Changes to an antibody Fv against a metal-sulfur cluster assembly factor

The target was a metal-sulfur cluster assembly factor from Burkholderiales: MASNPVGEALVAQARERLRQVMDPELGVNIVDLGLVESLHASAEGLALRMTLTSAACPMAESLLDEVEASLQALLPAPLQLDIELVFDPPWTPARMSAAARAQLGWGESAP

The starting Fv, numbered sequentially along each chain, was: VH: EVQLVQSGAEVKKPGESLKISCKGSGYTSNTYRNHWVRQAPGQRLEWMGSIAIYNGETAYNQKFKDRFVFSLDTSVSTAYLQISSLKAEDTAVYYCARTGPENRFYWGQGTTVTVSS VL: DIQMTQSPSSVSASVGDRVTITCSASQGIKNYLNWYQQKPGKAPKLLIYHASTLQSGVPSRFSGSGSGTDFTLTISSLQPEDFATYYCQYSSRILLTFGGGTKLEIK

Folding the sequences together gives this model.
């Protein structure tokens, strides 16, 4: 669906909810950490593509539970939530926002 | 709507192998797991284990760590259960189930496996 | 390991009766408890999820309650099609645990 005010508002709300979800290893919210690859609203609901700092992260299931719970709260029936984990290309620290780099004390020369 | 369709009934002899397929249709997230559940005749449902769609990571019920192998072919949205060295006690209905949002489950129709000489 | 203890193992009842089935978890599971109905030769059918939320298309005579360790499925007025086996199920993302089942039979 092309963008529209209702869909754009839903995406903005969803992104704000995701800023409250912290990566359990780094303590940085997943938006600023660069884990959100895309977030789209449609007539069917909300589609999130996201990654993790590692495909083998032992805390992944806990993080996904939190993401699902946070976003599901925005979606009255019959709207659906689709989350896809993607790992190619792998996450790198270059994907972090300037705010995340400052929070971790990494500065501009992080790898 | 998500639907799970399993391969057909199997009649096997002890010592043989089989591979049950579970094909999903409809859109689902890859963040969920495919589960296998066994039900021997007249018995309760038994969880055998699960496999994560997004990375293939398995978790097995200790009872089923031997001779039972879960796998995926995501290109055709299909999960597999392979059983080797079949025994008469493997006679059962085998269900696949896939988790979904809000802890709901979608179940396959079951695959009846009969192991007899 | 979380174990689910379901009781009774069987119930004889008449059409129109109220039936209560209980399920206890060996440790706290919040509301991560589902209820299923299974008829012979069929896959389990989801009735209740999140302990108390009725699945779409399931008659309102079915209800679930409880949280933590003790859960109840209630059928307020039995219909002929309700005679089946019922299972409780704890679910996490990784694993499932079923109760032993309750066979509901016509008296």
């Amino acid at each position: 669906m092309a963008s529209n005010p209702v869909g754009e508002a839903l995406v903005a709300q969803a992104r704000e909810r995701l800023r409250q979800v912290m990566d359990p290893e780094l303590g940085v919210n997943i938006v600023d950490l660069g884990l959100v690859e895309s977030l789209h609203a449609s007539a069917e609901g909300l589609a999130l593509r996201m990654t993790l700092t590692s495909a083998a992260c032992p805390m992944a299931e806990s993080l996904l539970d939190e993401v699902e719970a946070s976003l599901q709260a925005l979606l009255p029936a019959p709207l659906q939530l689709d989350i896809e984990l993607v790992f190619d290309p792998p996450w790198t620290p270059a994907r972090m926002s300037a705010a995340a780099r400052a929070q971790l004390g990494w500065g501009e020369s992080a790898p | 709507e998500v639907q799970l369709v399993q391969s057909g009934a199997e009649v096997k002899k002890p010592g043989e192998s089989l591979k049950i397929s579970c094909k999903g249709s409809g859109y689902t997230s890859n963040t969920y797991r495919n589960h296998w559940v066994r039900q021997a005749p007249g018995q309760r449902l038994e969880w055998m284990g699960s496999i994560a769609i997004y990375n293939g990571e398995t978790a097995y019920n200790q009872k089923f760590k031997d001779r039972f192998v879960f796998s995926l072919d995501t290109s055709v949205s299909t999960a597999y259960l392979q059983i080797s060295s079949l025994k008469a006690e493997d006679t059962a209905v085998y269900y696949c189930a896939r988790t979904g949002p809000e802890n709901r489950f979608y179940w396959g129709q079951g695959t009846t496996v009969t192991v007899s000489s | 390991d979380i174990q689910m203890t379901q009781s009774p193992s069987s119930v004889s009842a008449s059409v129109g009766d109220r039936v209560t089935i209980t399920c206890s978890a060996s440790q706290g599971i919040k509301n991560y408890l589902n209820w299923y109905q299974q008829k012979p030769g069929k896959a389990p059918k989801l009735l209740i999820y999140h302990a108390s939320t009725l699945q779409s298309g399931v008659p309102s005579r079915f209800s679930g309650s409880g949280s933590g360790t003790d859960f109840t499925l209630t059928i307020s007025s039995l219909q002929p099609e309700d005679f089946a086996t019922y299972y409780c199920q704890y679910s996490s993302r990784i694993l499932l645990t079923f109760g032993g089942g309750t066979k509901l039979e016509i008296k």

Nothing here was measured; every structure and every effect on binding was predicted.

The first mutant was VH N55->V/P101->M, and the predicted verdict was a loss. In the starting design, VH N55 in CDR-H2 had only grazed target A55, and VH P101 in CDR-H3 had lain lightly against target E68 and Q72. The mutant could not be placed reliably, and such faint contacts did not explain why, or which change mattered. The starting design remained the template.

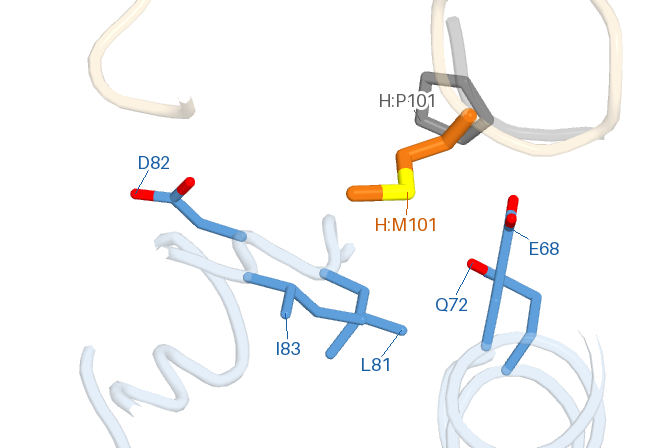
VH P101->M, with the old side chain in gray, the new one in orange, and target E68, Q72, L81, D82 and I83 in blue. Only one of the repeated predictions is pictured each time, with dashes for its possible hydrogen bonds; the text follows the consensus of the predictions, so the two can differ.

For VH E102->V, predicted binding was on par with the template's. This CDR-H3 residue had hydrogen-bonded to target E68 through its backbone. Valine made no lasting contact, and the bond from VH Y32 to the same glutamate also disappeared, suggesting that neither bond contributed much. The change was not kept.

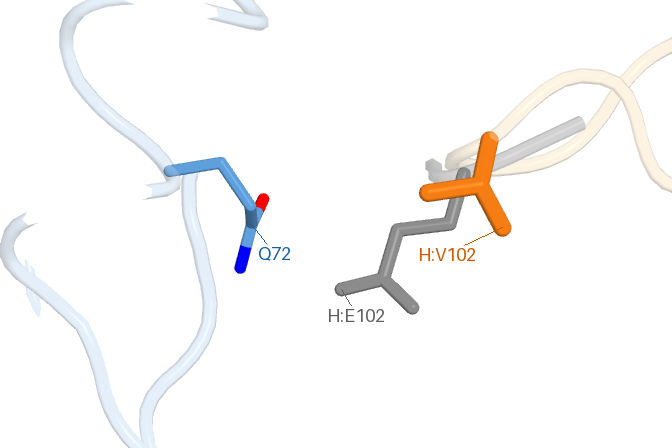
VH E102->V, shown with target Q72.

VH T99->S/VL I94->K yielded a binder predicted to grip the target far more firmly, and it became the template. Neither threonine nor serine at VH 99, in CDR-H3, made steady contact. In CDR-L3, VL I94 had rested against target E61, which the lysine only brushed. Elsewhere, VH Y27 gained a hydrogen bond to target D82, while VH E57 came close to the like charge of target E61. A lysine plausibly suited the acidic helix bearing E61, and serine may have let its loop settle differently, but neither change was tested alone.

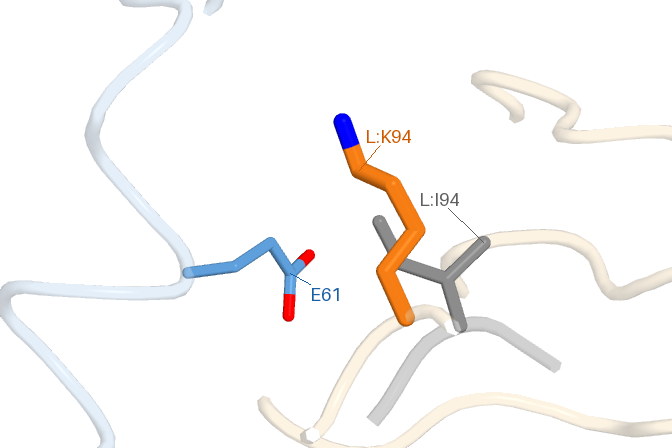
VL I94->K, shown with target E61.

VH Y54->V made the binder far less sticky in the prediction and was dropped. The CDR-H2 tyrosine had laid its ring against target L85 and F87, and with valine no convincing complex emerged. A short, branched side chain probably could not reach across that hydrophobic patch.

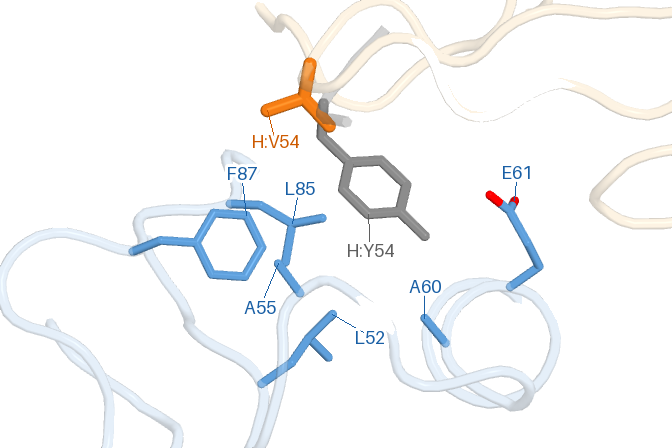
VH Y54->V laid onto the template's pose, with target L52, A55, A60, E61, L85 and F87.

Next came VL R93->W, for which the computed verdict was a large loss. This CDR-L3 arginine had lain along target E61 and formed salt bridges with target D65 and E68, on successive turns of the helix. The mutant had no dependable binding mode. Tryptophan offered bulk without charge, which likely made it a poor partner for that row of carboxylates.

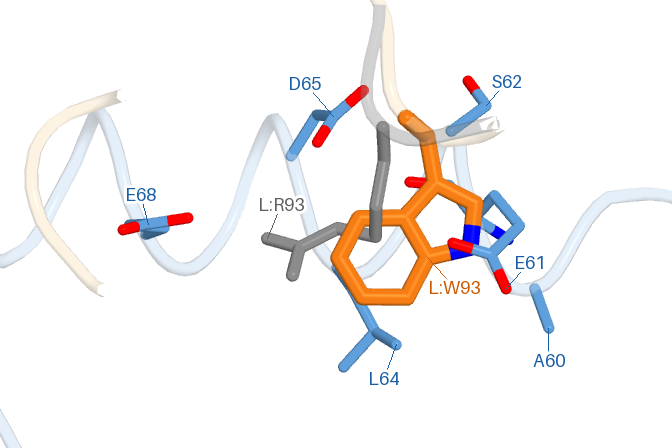
VL R93->W laid onto the template's pose, with target residues including E61, L64, D65 and E68.

With VL R93->K, predicted binding was far weaker than the template's. The positive charge was retained, yet the Fv's position on the target became uncertain. Charge alone therefore seemed insufficient: arginine's broad guanidinium can share hydrogen bonds between target D65 and E68 in a way that a single amino group would struggle to match.

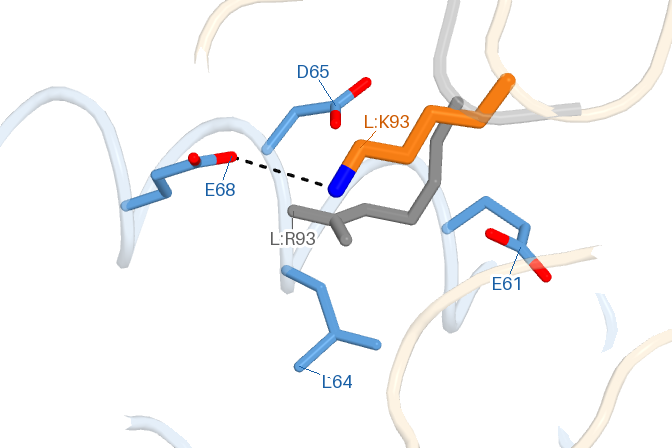
VL R93->K, shown with target E61, L64, D65 and E68.

VL R93->L gave a binder expected to hold the target far less firmly, again without a trustworthy placement. Leucine might have mimicked the aliphatic part of arginine against target E61, but it could form neither salt bridge. Taken together, the three replacements suggested that the site needed arginine's reach, charge and geometry at once, and the template kept it.

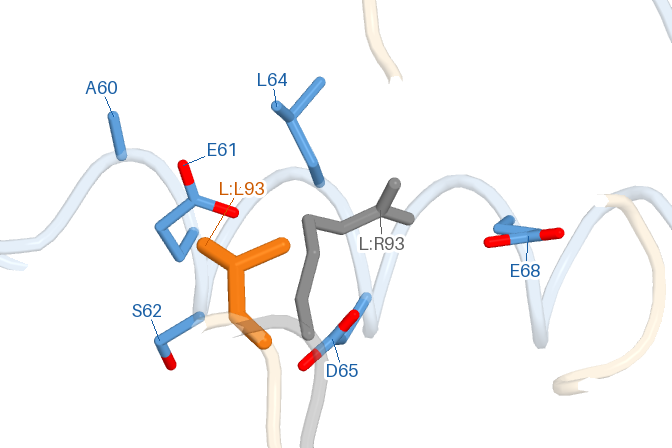
VL R93->L laid onto the template's pose, with target residues including E61, L64, D65 and E68.

VH N30->I left the modelled binder far less sticky. In CDR-H1, the asparagine had nestled against target strand residues E84 and L85 and hydrogen-bonded to the backbone of L85. An isoleucine side chain cannot make such a bond, which may be why no well-defined complex was found. The template stood.

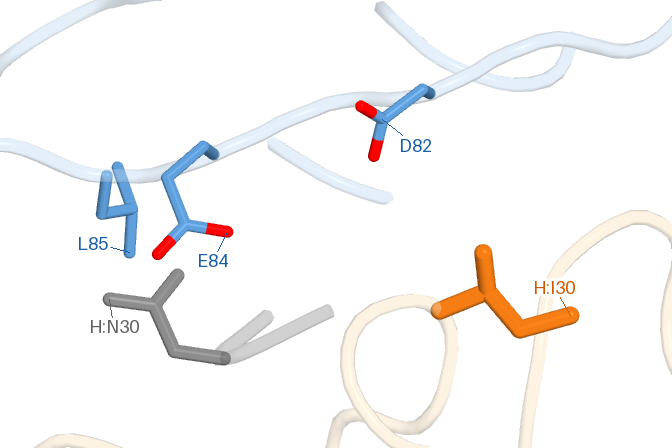
VH N30->I laid onto the template's pose, with target D82, E84 and L85.

For VH N30->M/R33->K, the predicted verdict was a loss. Methionine only skimmed target E84 and gave up the bond to target L85. Lysine preserved the salt bridge that VH R33, also in CDR-H1, had made with target E61, but not the accompanying packing. The Fv shifted, so that VH Y54 met target A60 and VL K30 hydrogen-bonded to target Q72 and the backbone of L75. In exchange, VH Y27 and S29 lost their bonds to target D82 and I83, and VH T31 came off target L64. The loosened hold on the strand probably outweighed the new contacts, though the two changes could not be separated. Neither was kept.

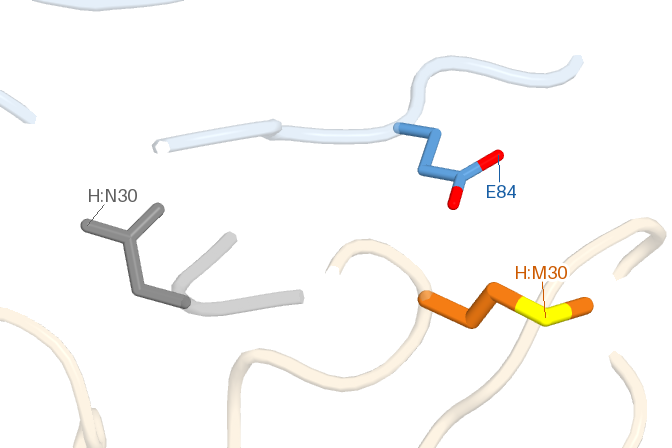
VH N30->M, with the old binder laid onto the new pose, shown with target E84.

Binding of VL Y32->K/K94->L was computed to be far weaker than the template's. VL Y32 in CDR-L1 had made no lasting contact, VL K94 had only brushed target E61, and the mutant could not be positioned with any assurance. Removing a positive charge beside the acidic helix may have hurt, as may losing the tyrosine, but the contacts did not settle it.

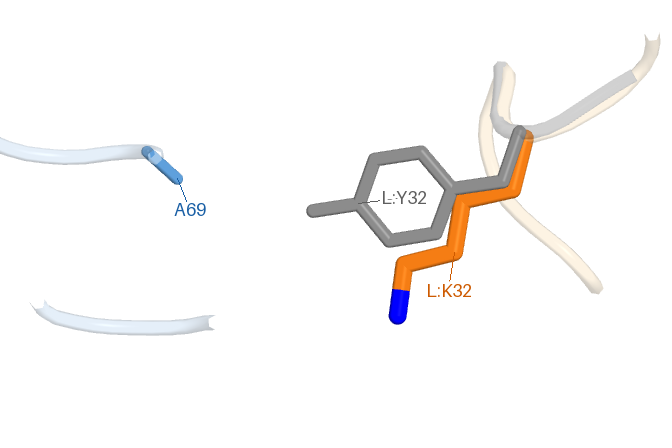
VL Y32->K laid onto the template's pose, with target A69.

VH R33->D/E102->R produced a binder with a far feebler predicted grip and no reliable bound structure. VH R33 had packed against and salt-bridged target E61, so an aspartate there would presumably turn attraction into repulsion. VH E102 had supplied a backbone hydrogen bond to target E68, and its charge reversal could also have contributed. The template was unchanged.

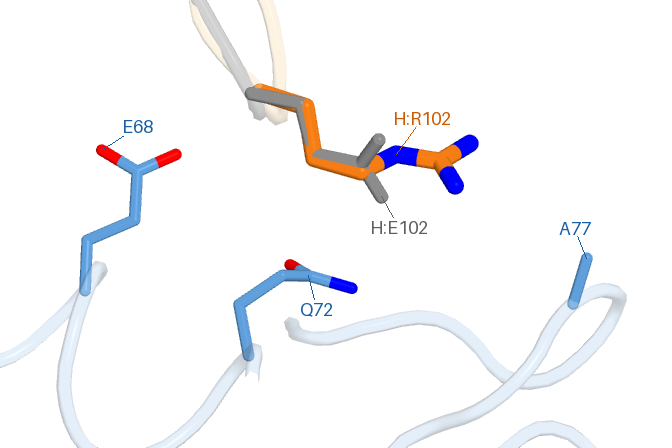
VH E102->R laid onto the template's pose, with target E68, Q72 and A77.

VH F105->Q/VL K30->G rendered the binder stickier in the prediction, and both changes entered the template. Neither position, in CDR-H3 and CDR-L1 respectively, touched the target steadily before or after, so direct contacts offered no explanation. An indirect effect on loop shape or on the pairing of VH with VL was possible.

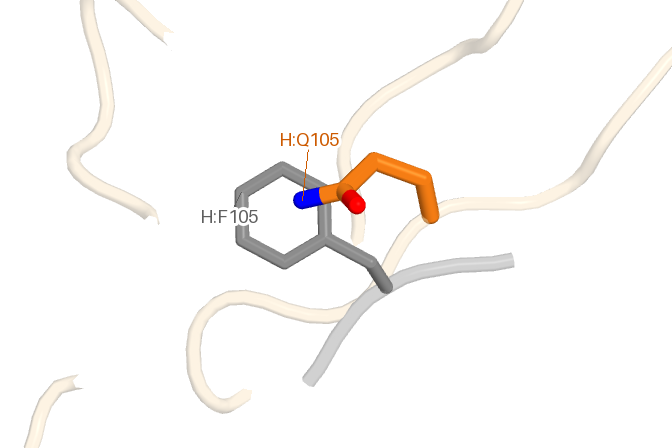
VH F105->Q, with no target residue close enough to be drawn.

The computed verdict on VL Y32->K/Q55->E was a loss. Where the tyrosine had made no steady contact, lysine just reached target D65, while VL 55 in CDR-L2 stayed out of the interface. VL R93 even gained a salt bridge to target E61 and packing against target L64, so the contacts did not account for the result. Both mutants carrying VL Y32->K had fared badly, hinting at a structural role for that tyrosine, although each carried a second change. The pair was discarded.

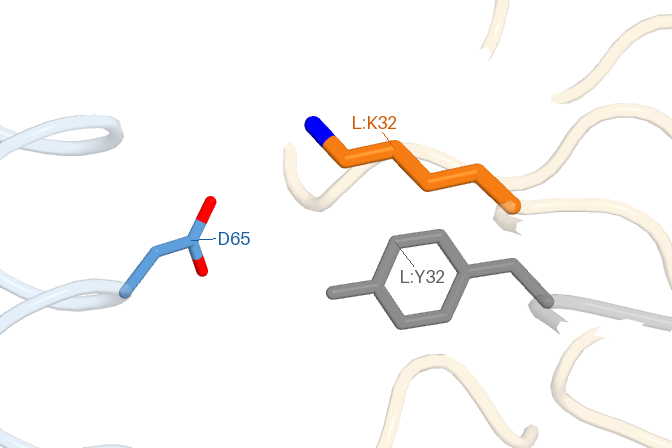
VL Y32->K, shown with target D65.

For VH E102->R alone, predicted binding was far weaker than the template's. By then the glutamate had no persistent contact with the target, and the mutant gave no credible complex to inspect. Since valine had been tolerated in an earlier template, the trouble probably lay in arginine's size or positive charge more than in losing the acid. This also meant that the loss with VH R33->D/E102->R could not be pinned on the aspartate.

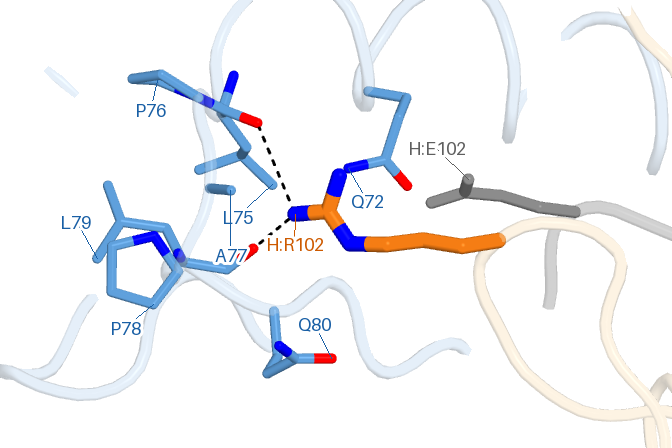
VH E102->R, shown with target Q72 and L75 through Q80.

VH Y54->F yielded a binder predicted to grip more firmly, and the change was kept. The ring still lay against target L85 and F87 and now also met target A60, although VH Y32 lost its hydrogen bond to target E68. Shedding the hydroxyl probably let the ring sit more snugly in the hydrophobic patch, while preserving the reach that valine had lacked.

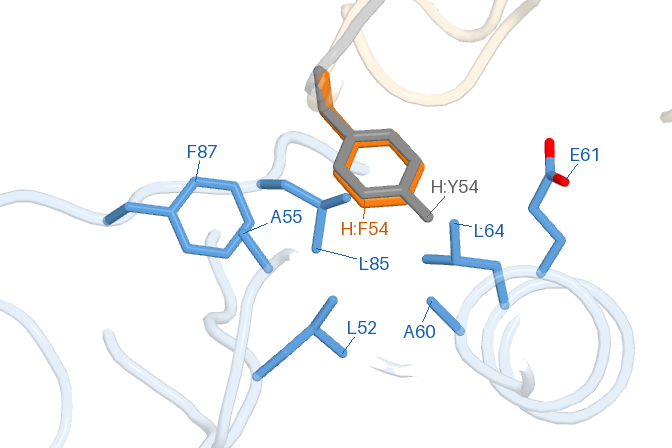
VH Y54->F, shown with target L52, A55, A60, E61, L64, L85 and F87.

That mutant was the best design overall, carrying VH Y54->F/T99->S/F105->Q and VL K30->G/I94->K. It was predicted to bind far better than the starting Fv, with moderate confidence in the modelled interface. Its sequence was: VH: EVQLVQSGAEVKKPGESLKISCKGSGYTSNTYRNHWVRQAPGQRLEWMGSIAIFNGETAYNQKFKDRFVFSLDTSVSTAYLQISSLKAEDTAVYYCARSGPENRQYWGQGTTVTVSS VL: DIQMTQSPSSVSASVGDRVTITCSASQGIGNYLNWYQQKPGKAPKLLIYHASTLQSGVPSRFSGSGSGTDFTLTISSLQPEDFATYYCQYSSRKLLTFGGGTKLEIK

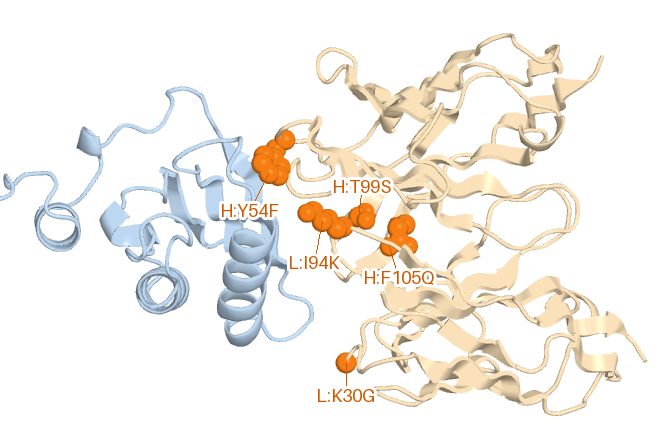
The whole final complex, with the target in pale blue, the binder in pale orange, and the side chains that differ from the start as orange spheres.

The predictions favored a binder that engaged three features of the target. Along the acidic helix, they favored arginine at VL 93 to bridge target D65 and E68, with VH R33 paired to target E61. Along the strand from target D82 to L85, they favored hydrogen-bonding side chains in CDR-H1, most clearly asparagine at VH 30, accompanied by VH Y27 and S29 and by the packing of VH T31. On the hydrophobic patch of target A60, L85 and F87, they favored an aromatic ring at VH 54, with phenylalanine ahead of tyrosine. VH S99 with VL K94, and VH Q105 with VL G30, were supported only as pairs. The things to avoid were a small aliphatic residue at VH 54, a hydrophobic one at VH 30, arginine at VH 102, and any tested substitute for VL R93, even lysine. Acidic as this surface was, adding positive charge was no general route to better predicted binding.